Substitutions in a minibinder against an Asp23/Gls24 family protein

The target was an Asp23/Gls24 family envelope stress response protein from Streptosporangiaceae, or possibly one domain of it: MSAQVGGATTVSGRAFVKIAERVAAEDERLAGTPRVTAELAGGAAVVHVDLEVRYPAPVPSVAGDLRERLRHRVSRLTGVPVVNVDIDVVRLVPVGGDSR

The starting design was a minibinder of 79 residues: DEEYKKLKEEKTKEFEELSEELKKRKNAKIVVTIFDGGDTFRVIFTKENLEHPGLTPEAIMDAVFSPPGLEIIIEIEEN

Predicted structure:
């Protein structure tokens, strides 16, 4: 059975991205809101995430956990398998020194 | 361990050198590619990213060079 409902997909790209951003943000080691873009084709999703990580969190662990979280939870919530996750950490944010 | 510490020092020096080169260029970024057990991901640094006083080369390498055994490639790229 495909991930489509009613003979056509019912999860819009916009709804998919909102779900993915919510799931991606579920890590207190992140600063700010992750930015997610996605391409939905052939009943599967390719996901790209720009995120900022709190320093001194270990970047490989944060990124690896995010990748697994997106692959498993977003696929489950949307019914659309996430087959590729590209992650760019665009900024490290020091804790305790930037409250303005 | 001594091998880990030496590698970290070498990569920190490499990042420092590229950070100085970044200052000379108009439109460039430093890309740190991290390999972790078959996964790869990138950490991107522009001049704007590096202007934060808490993000020294040592601090950055501490954050990206945490687990022993990771392979890290540091490159400067034109935008």
């Amino acid at each position: 059975m495909s991930a489509q409902v009613g003979g056509a997909t019912t999860v819009s790209g916009r709804a998919f991205v909102k779900i993915a951003e919510r799931v991606a943000a579920e890590d207190e080691r992140l600063a700010g809101t992750p930015r997610v873009t996605a391409e939905l084709a052939g009943g599967a999703a390719v996901v790209h995430v720009d995120l900022e990580v709190r320093y001194p969190a270990p970047v490989p662990s944060v990124a690896g956990d995010l990748r697994e979280r997106l692959r498993h939870r977003v696929s489950r919530l949307t019914g659309v398998p996430v087959v590729n996750v590209d992650i760019d950490v665009v900024r490290l944010v020091p804790v305790g020194g930037d409250s303005r | 361990d001594e091998e880990y510490k030496k590698l970290k020092e070498e990569k920190t020096k490499e990042f420092e050198e590229l950070s100085e080169e970044l200052k000379k260029r108009k439109n460039a970024k430093i890309v740190v590619t991290i390999f972790d057990g078959g996964d790869t991901f990138r950490v991107i640094f522009t001049k704007e990213n590096l202007e934060h006083p808490g993000l020294t080369p040592e601090a950055i390498m501490d954050a990206v060079f945490s687990p022993p055994g990771l392979e890290i490639i540091i490159e400067i790229e034109e935008n």

The site combined a target strand, Asn84 to Val89, with helical residues including Val59, Pro60, Ala63 and Arg67, and loops carrying Tyr55 and Val90 to Pro94. The binder's second strand paired with the target strand through backbone hydrogen bonds, while its second and third helices lay against the loops. Nothing here was measured: all structures and binding effects were computational predictions. Each mutant was made from the best design so far, the incumbent, and compared with it.

1. The first mutant combined p.Phe41Tyr and p.Val64Lys. On the binder's second strand, Phe41 had rested against target Val59, Pro60, Ala63 and Ile87, while Val64, in the third helix, had grazed target Val59 and Pro60. The pair was predicted to impair binding, and the starting design stayed. The complex could not be modelled reliably. Bringing a hydroxyl and a charge toward a nonpolar patch may have been costly, but neither substitution could be blamed alone.

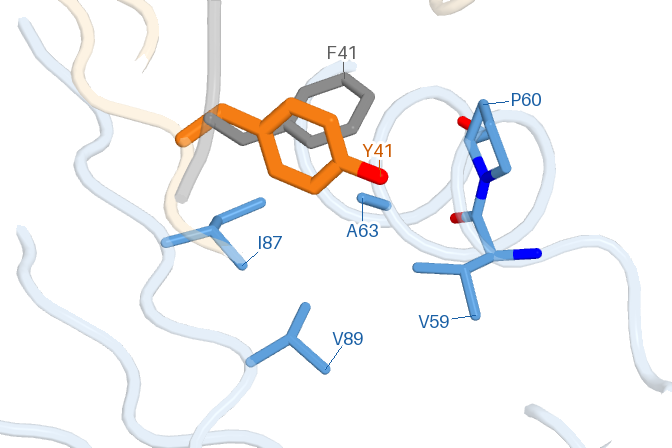
The p.Phe41Tyr substitution, with the old side chain in gray, the new one in orange, and target Val59, Pro60, Ala63, Ile87 and Val89 in blue. Here and below, any dashes link polar atoms that lie close in one sampled model; the discussion ignores those that don't recur across predictions.

2. In p.Arg42Tyr, the binder gave up a strand arginine that had formed a salt bridge with target Asp88 and backbone hydrogen bonds with Ile87 and Val89. The mutant ranked about level and was not kept. Tyr42 retained only the bond to Val89, and nearby contacts shifted, with binder Ile44 trading target Asp88 for Val90. The salt bridge appeared dispensable in this setting.

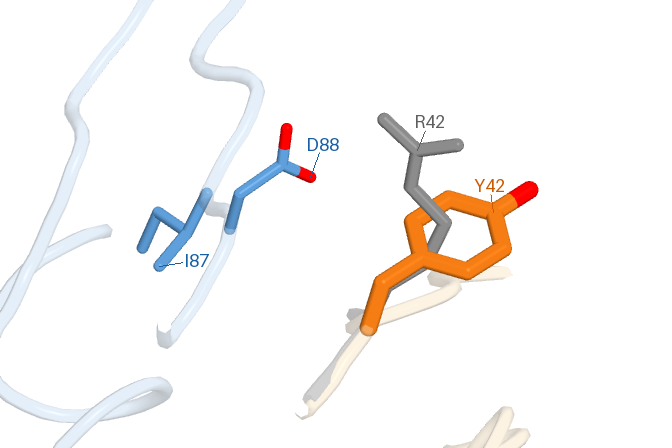
Binder p.Arg42Tyr beside target Ile87 and Asp88.

3. The substitution p.Phe41Leu replaced the ring facing target Val59, Pro60, Ala63 and Ile87 with a smaller, branched hydrocarbon. This mutant came out far ahead in the prediction and became the incumbent. Leu41 kept all those partners except Pro60. Binder Asp36 and Asp39 gained salt bridges to target Arg67 and Arg71, respectively, and the backbone of binder Gly38 bonded to target Asn84, although binder Asn49 lost its bond to target Val90. Leucine probably fitted the patch more comfortably, letting the neighbouring residues settle against the target.

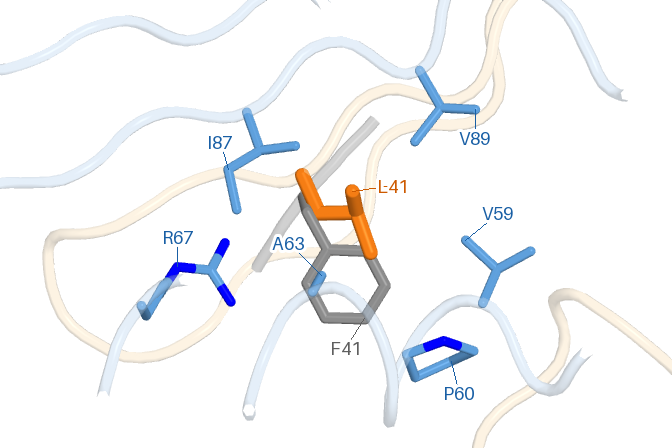
Binder p.Phe41Leu among target Val59, Pro60, Ala63, Arg67, Ile87 and Val89.

4. With p.Leu41Lys, a positive charge went where leucine had touched target Val59, Ala63 and Ile87. The result was expected to be a far weaker binder, so leucine stayed. No dependable arrangement of the two proteins emerged. A likely explanation was the cost of stripping water from lysine's amino group among hydrocarbon side chains that could offer it no compensation.

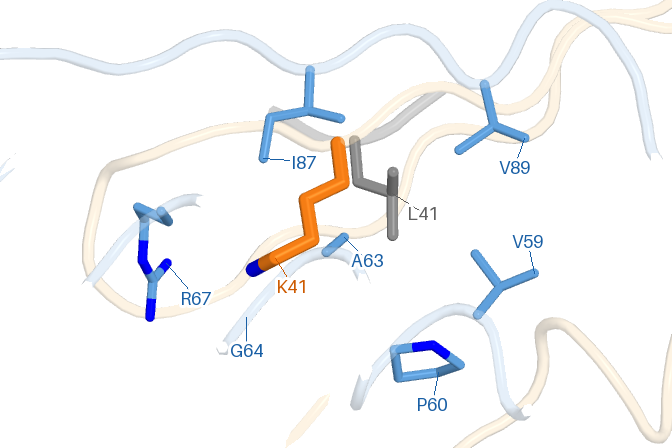
Binder p.Leu41Lys with target residues including Val59, Ala63, Arg67 and Ile87.

5. Next came p.Thr40Pro, also in the second strand. Thr40 had hydrogen-bonded through its backbone to target Arg67, Asp86 and Ile87, and through its side chain to Asp86. Predicted binding hardly moved, and the incumbent held. Pro40 only brushed Arg67, while binder Asp39 gained a backbone bond to that arginine and the bonds to target Asn84 disappeared. Proline lacks both a hydroxyl and a backbone NH, and the contacts did not explain why their loss was tolerated.

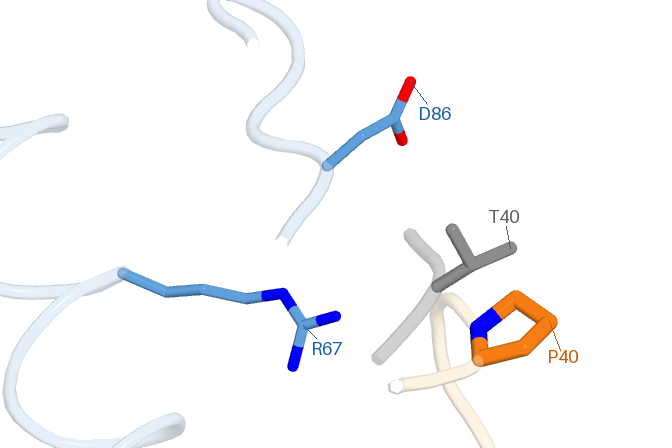
Binder p.Thr40Pro next to target Arg67 and Asp86.

6. The same p.Thr40Pro was then paired with p.Asp39Ser. Beside threonine's hydrogen bonds, binder Asp39 had made salt bridges with target Arg67 and Arg71 and bonds to Asn84 and the Val85 backbone. The double mutant roughly tied with the incumbent, which remained. Ser39 made just a backbone bond to Arg67, which Pro40 skimmed. Elsewhere, binder Ile34, Ser66 and Leu70 gained contact with target Pro60, perhaps offsetting the lost polar interactions.

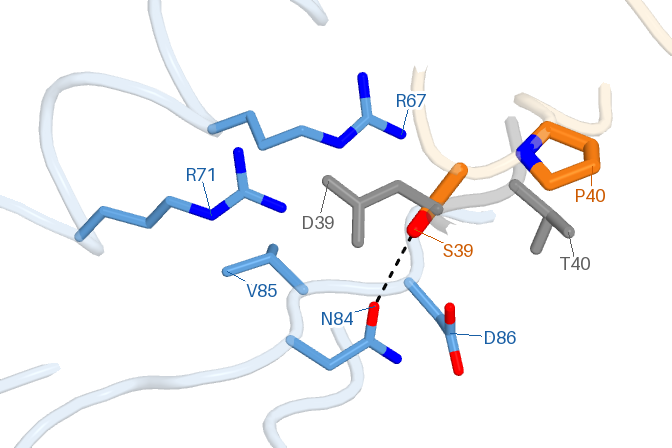
Binder p.Asp39Ser and p.Thr40Pro with target Arg67, Arg71, Asn84, Val85 and Asp86.

7. In a binder loop, p.Leu55Trp enlarged a residue that had leaned on target Tyr55. The modelled interaction got weaker, and the substitution was dropped. Trp55 still met Tyr55 and also reached target Leu92, so the contacts alone did not account for the decline. The large, rigid ring may have been awkward to accommodate between the target's loops.

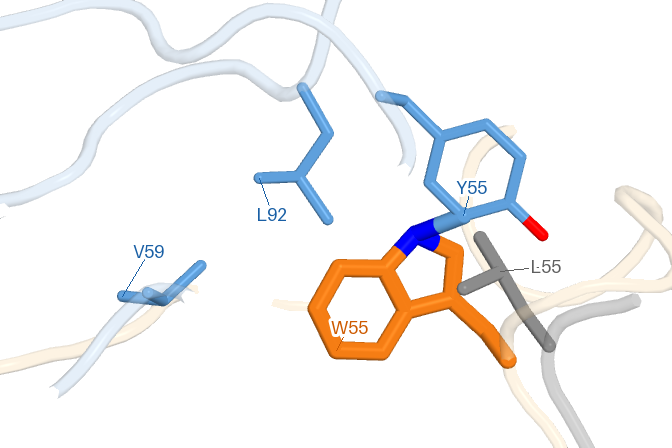
Binder p.Leu55Trp near target Tyr55, Val59 and Leu92, with the old binder superimposed on the new pose.

8. The substitution p.Leu41His put an imidazole ring in place of the leucine lying against target Val59, Ala63 and Ile87. It ranked far lower and was discarded. His41 touched Ala63 and Ile87 but not Val59, and binder Gly38 and Asp39 let go of target Asn84 and Val85, respectively. Together with the lysine and phenylalanine results, this suggested that the patch preferred a nonpolar side chain of moderate size.

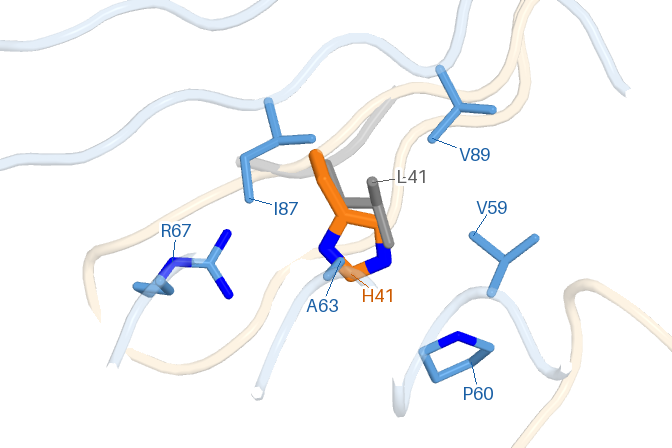
Binder p.Leu41His among target Val59, Pro60, Ala63, Arg67, Ile87 and Val89.

9. Further along the strand, p.Ile44Val removed a single carbon. Binder Ile44 had lain across target Asp88 and Val90 while pairing its backbone with Val89. This mutant came out behind in the prediction, so isoleucine was retained. Val44 preserved the backbone pairing and the Val90 contact but no longer met Asp88. The shorter side chain probably covered too little of the target strand.

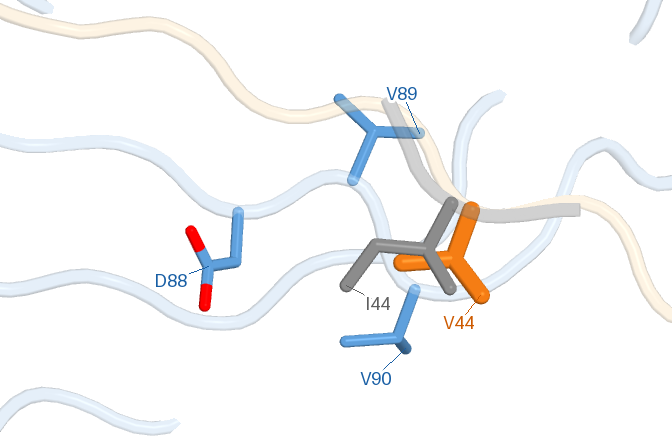
Binder p.Ile44Val opposite target Asp88, Val89 and Val90.

10. Two substitutions, p.Ala63Val and p.Val64Arg, were made together in the third helix. Binder Ala63 had touched target Tyr55 and shared a backbone hydrogen bond with target Val59, which binder Val64 also contacted. The combination was predicted to impair binding and was not carried forward. Val63 met target Pro60 instead, Arg64 found no lasting partner, and salt bridges from binder Asp36 and Arg42 were lost. Added bulk or charge may have displaced the helix, though the two effects could not be separated.

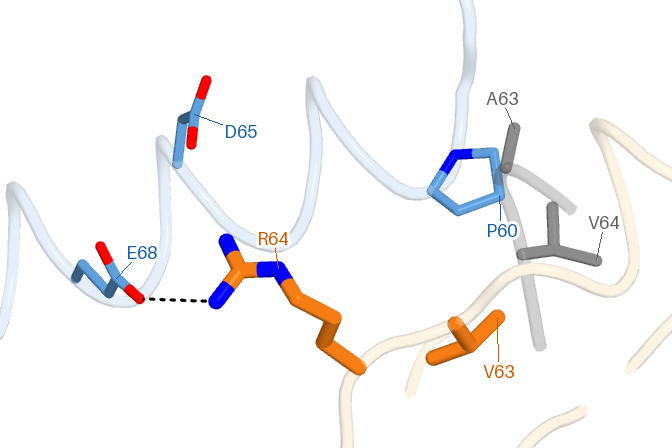
Binder p.Ala63Val and p.Val64Arg with target Pro60, Asp65 and Glu68, the old binder overlaid on the new pose.

11. With p.Ile44Met, a flexible, unbranched side chain replaced the isoleucine spanning target Asp88 and Val90. The prediction was essentially unchanged, leaving the incumbent in place. Met44 reached both residues and kept the backbone bond to target Val89. Set beside the valine result, this implied that reach mattered more here than branching.

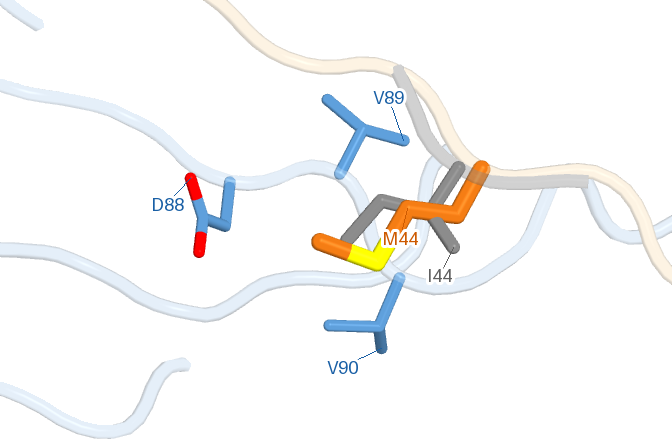
Binder p.Ile44Met opposite target Asp88, Val89 and Val90.

12. In the binder's third helix, p.Ala59Leu extended an alanine that had made only glancing contact with target Tyr55. The mutant ranked about the same and was set aside. Leu59 was just as marginal a partner for the tyrosine, so the added hydrocarbon apparently found little target surface to cover.

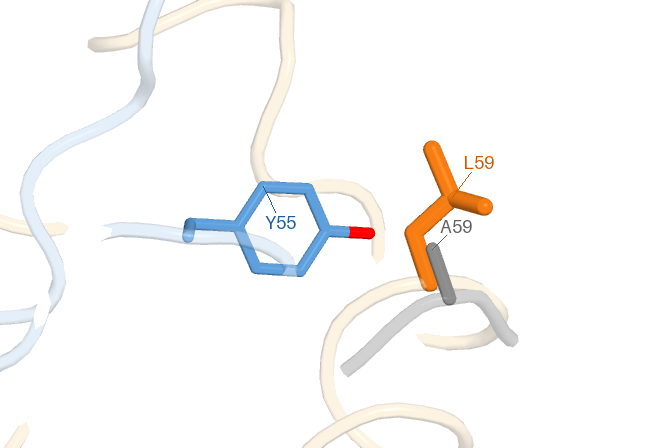
Binder p.Ala59Leu beside target Tyr55.

13. The substitution p.Leu55Glu introduced an acid at the loop position where leucine had rested on target Tyr55. The modelled interaction stayed about as strong, and leucine was kept. Glu55 maintained contact with the tyrosine and added a hydrogen bond to it, which may have balanced the cost of partly shielding a charge from water. The position seemed more tolerant of charge than of tryptophan's bulk.

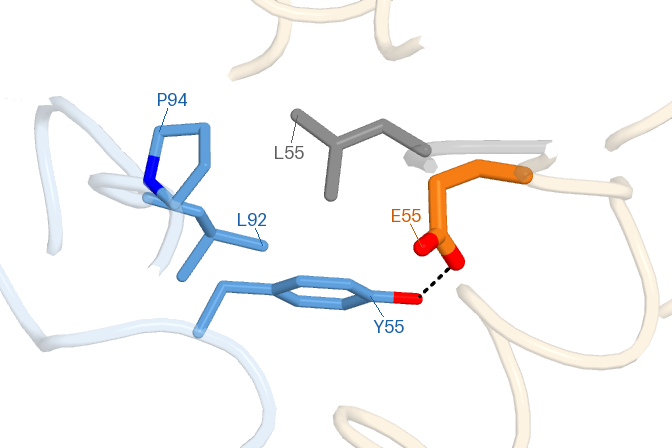
Binder p.Leu55Glu with target Tyr55, Leu92 and Pro94.

14. In another binder loop, p.Ser66Pro replaced a serine that had sat against target Pro60. It was predicted to improve binding greatly, and it joined p.Phe41Leu in a new incumbent. Pro66 made only faint contact with Pro60, so the contacts offered no explanation. Because proline restricts backbone rotation, one possibility was that it held the loop in a shape suited to the complex.

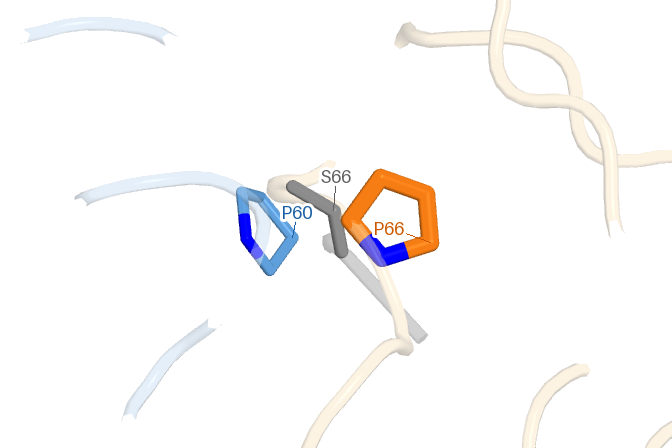
Binder p.Ser66Pro next to target Pro60.

15. With p.Asp39Tyr, an aromatic ring replaced the binder acid that had bridged target Arg67 and Arg71 and bonded to Asn84 and Val85. The mutant was expected to be a weaker binder, and aspartate stayed. Tyr39 simply lay against Arg67, and backbone bonds from binder Gly38 to target Asn84 and from binder Thr40 to Arg67 vanished. Since serine had been tolerated here, albeit alongside p.Thr40Pro in an earlier incumbent, tyrosine's bulk may have mattered more than the missing charge.

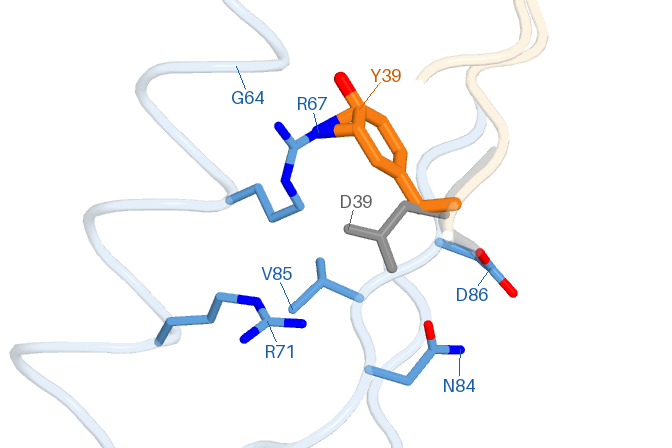
Binder p.Asp39Tyr with target residues including Arg67, Arg71, Asn84 and Val85.

16. In the second helix, p.His52Glu was combined with p.Pro53Leu. Binder His52 had touched target Pro94, whereas Pro53 had lacked a consistent partner. The pair ranked higher, and both substitutions entered the incumbent. Glu52 kept the Pro94 contact and formed a salt bridge with target Arg91, while Leu53 nestled against target Leu92 and Pro94. Binder Asn49 gained a bond to the Leu92 backbone, and binder Ala59 lost one to target Tyr55. Charge pairing and added nonpolar contact could both have helped, but neither substitution was tested alone.

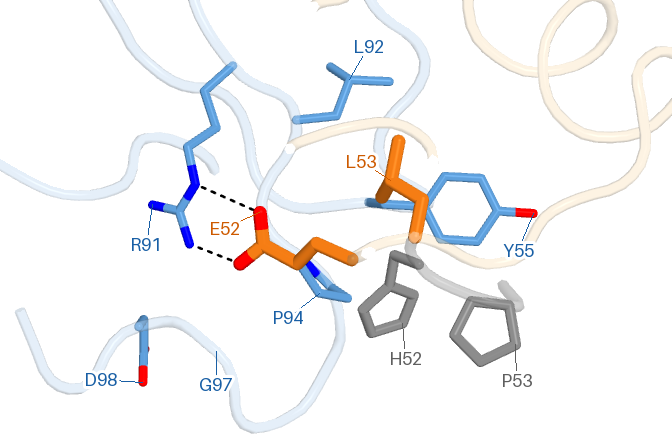
Binder p.His52Glu and p.Pro53Leu with target residues including Tyr55, Arg91, Leu92 and Pro94.

The best design overall carried p.Phe41Leu, p.His52Glu, p.Pro53Leu and p.Ser66Pro. It ranked far higher than the start, and its interface was modelled with confidence. Its sequence was: DEEYKKLKEEKTKEFEELSEELKKRKNAKIVVTIFDGGDTLRVIFTKENLEELGLTPEAIMDAVFPPPGLEIIIEIEEN

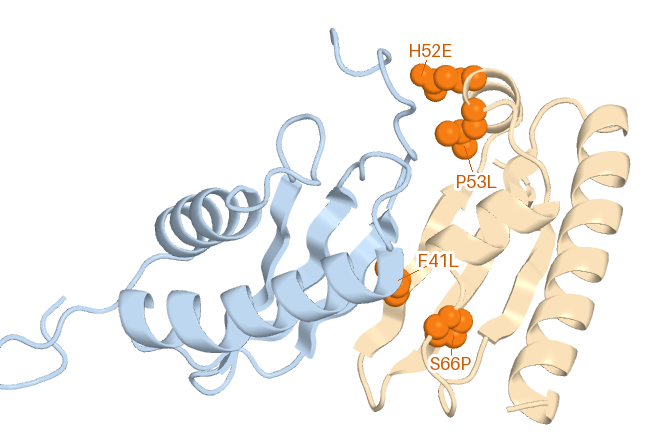
The whole final complex, with the target in pale blue, the binder in pale orange, and side chains that differ from the start as orange spheres.

Taken together, the predictions favored a binder whose residues 40 to 44 paired with the target strand around Ile87 and Val89. Along that binder strand, they favored leucine at 41, facing target Val59, Ala63 and Ile87, and isoleucine or methionine at 44, long enough to span target Asp88 and Val90. Beyond it, they favored proline at binder position 66, and glutamate at 52 together with leucine at 53 against target Arg91, Leu92 and Pro94. The salt bridges from binder positions 39 and 42 appeared replaceable.

The binder residues to avoid, according to the predictions, were above all lysine, histidine and the larger phenylalanine at 41, followed by bulky aromatics at 39 and 55, the shorter valine at 44, and valine at 63 combined with arginine at 64.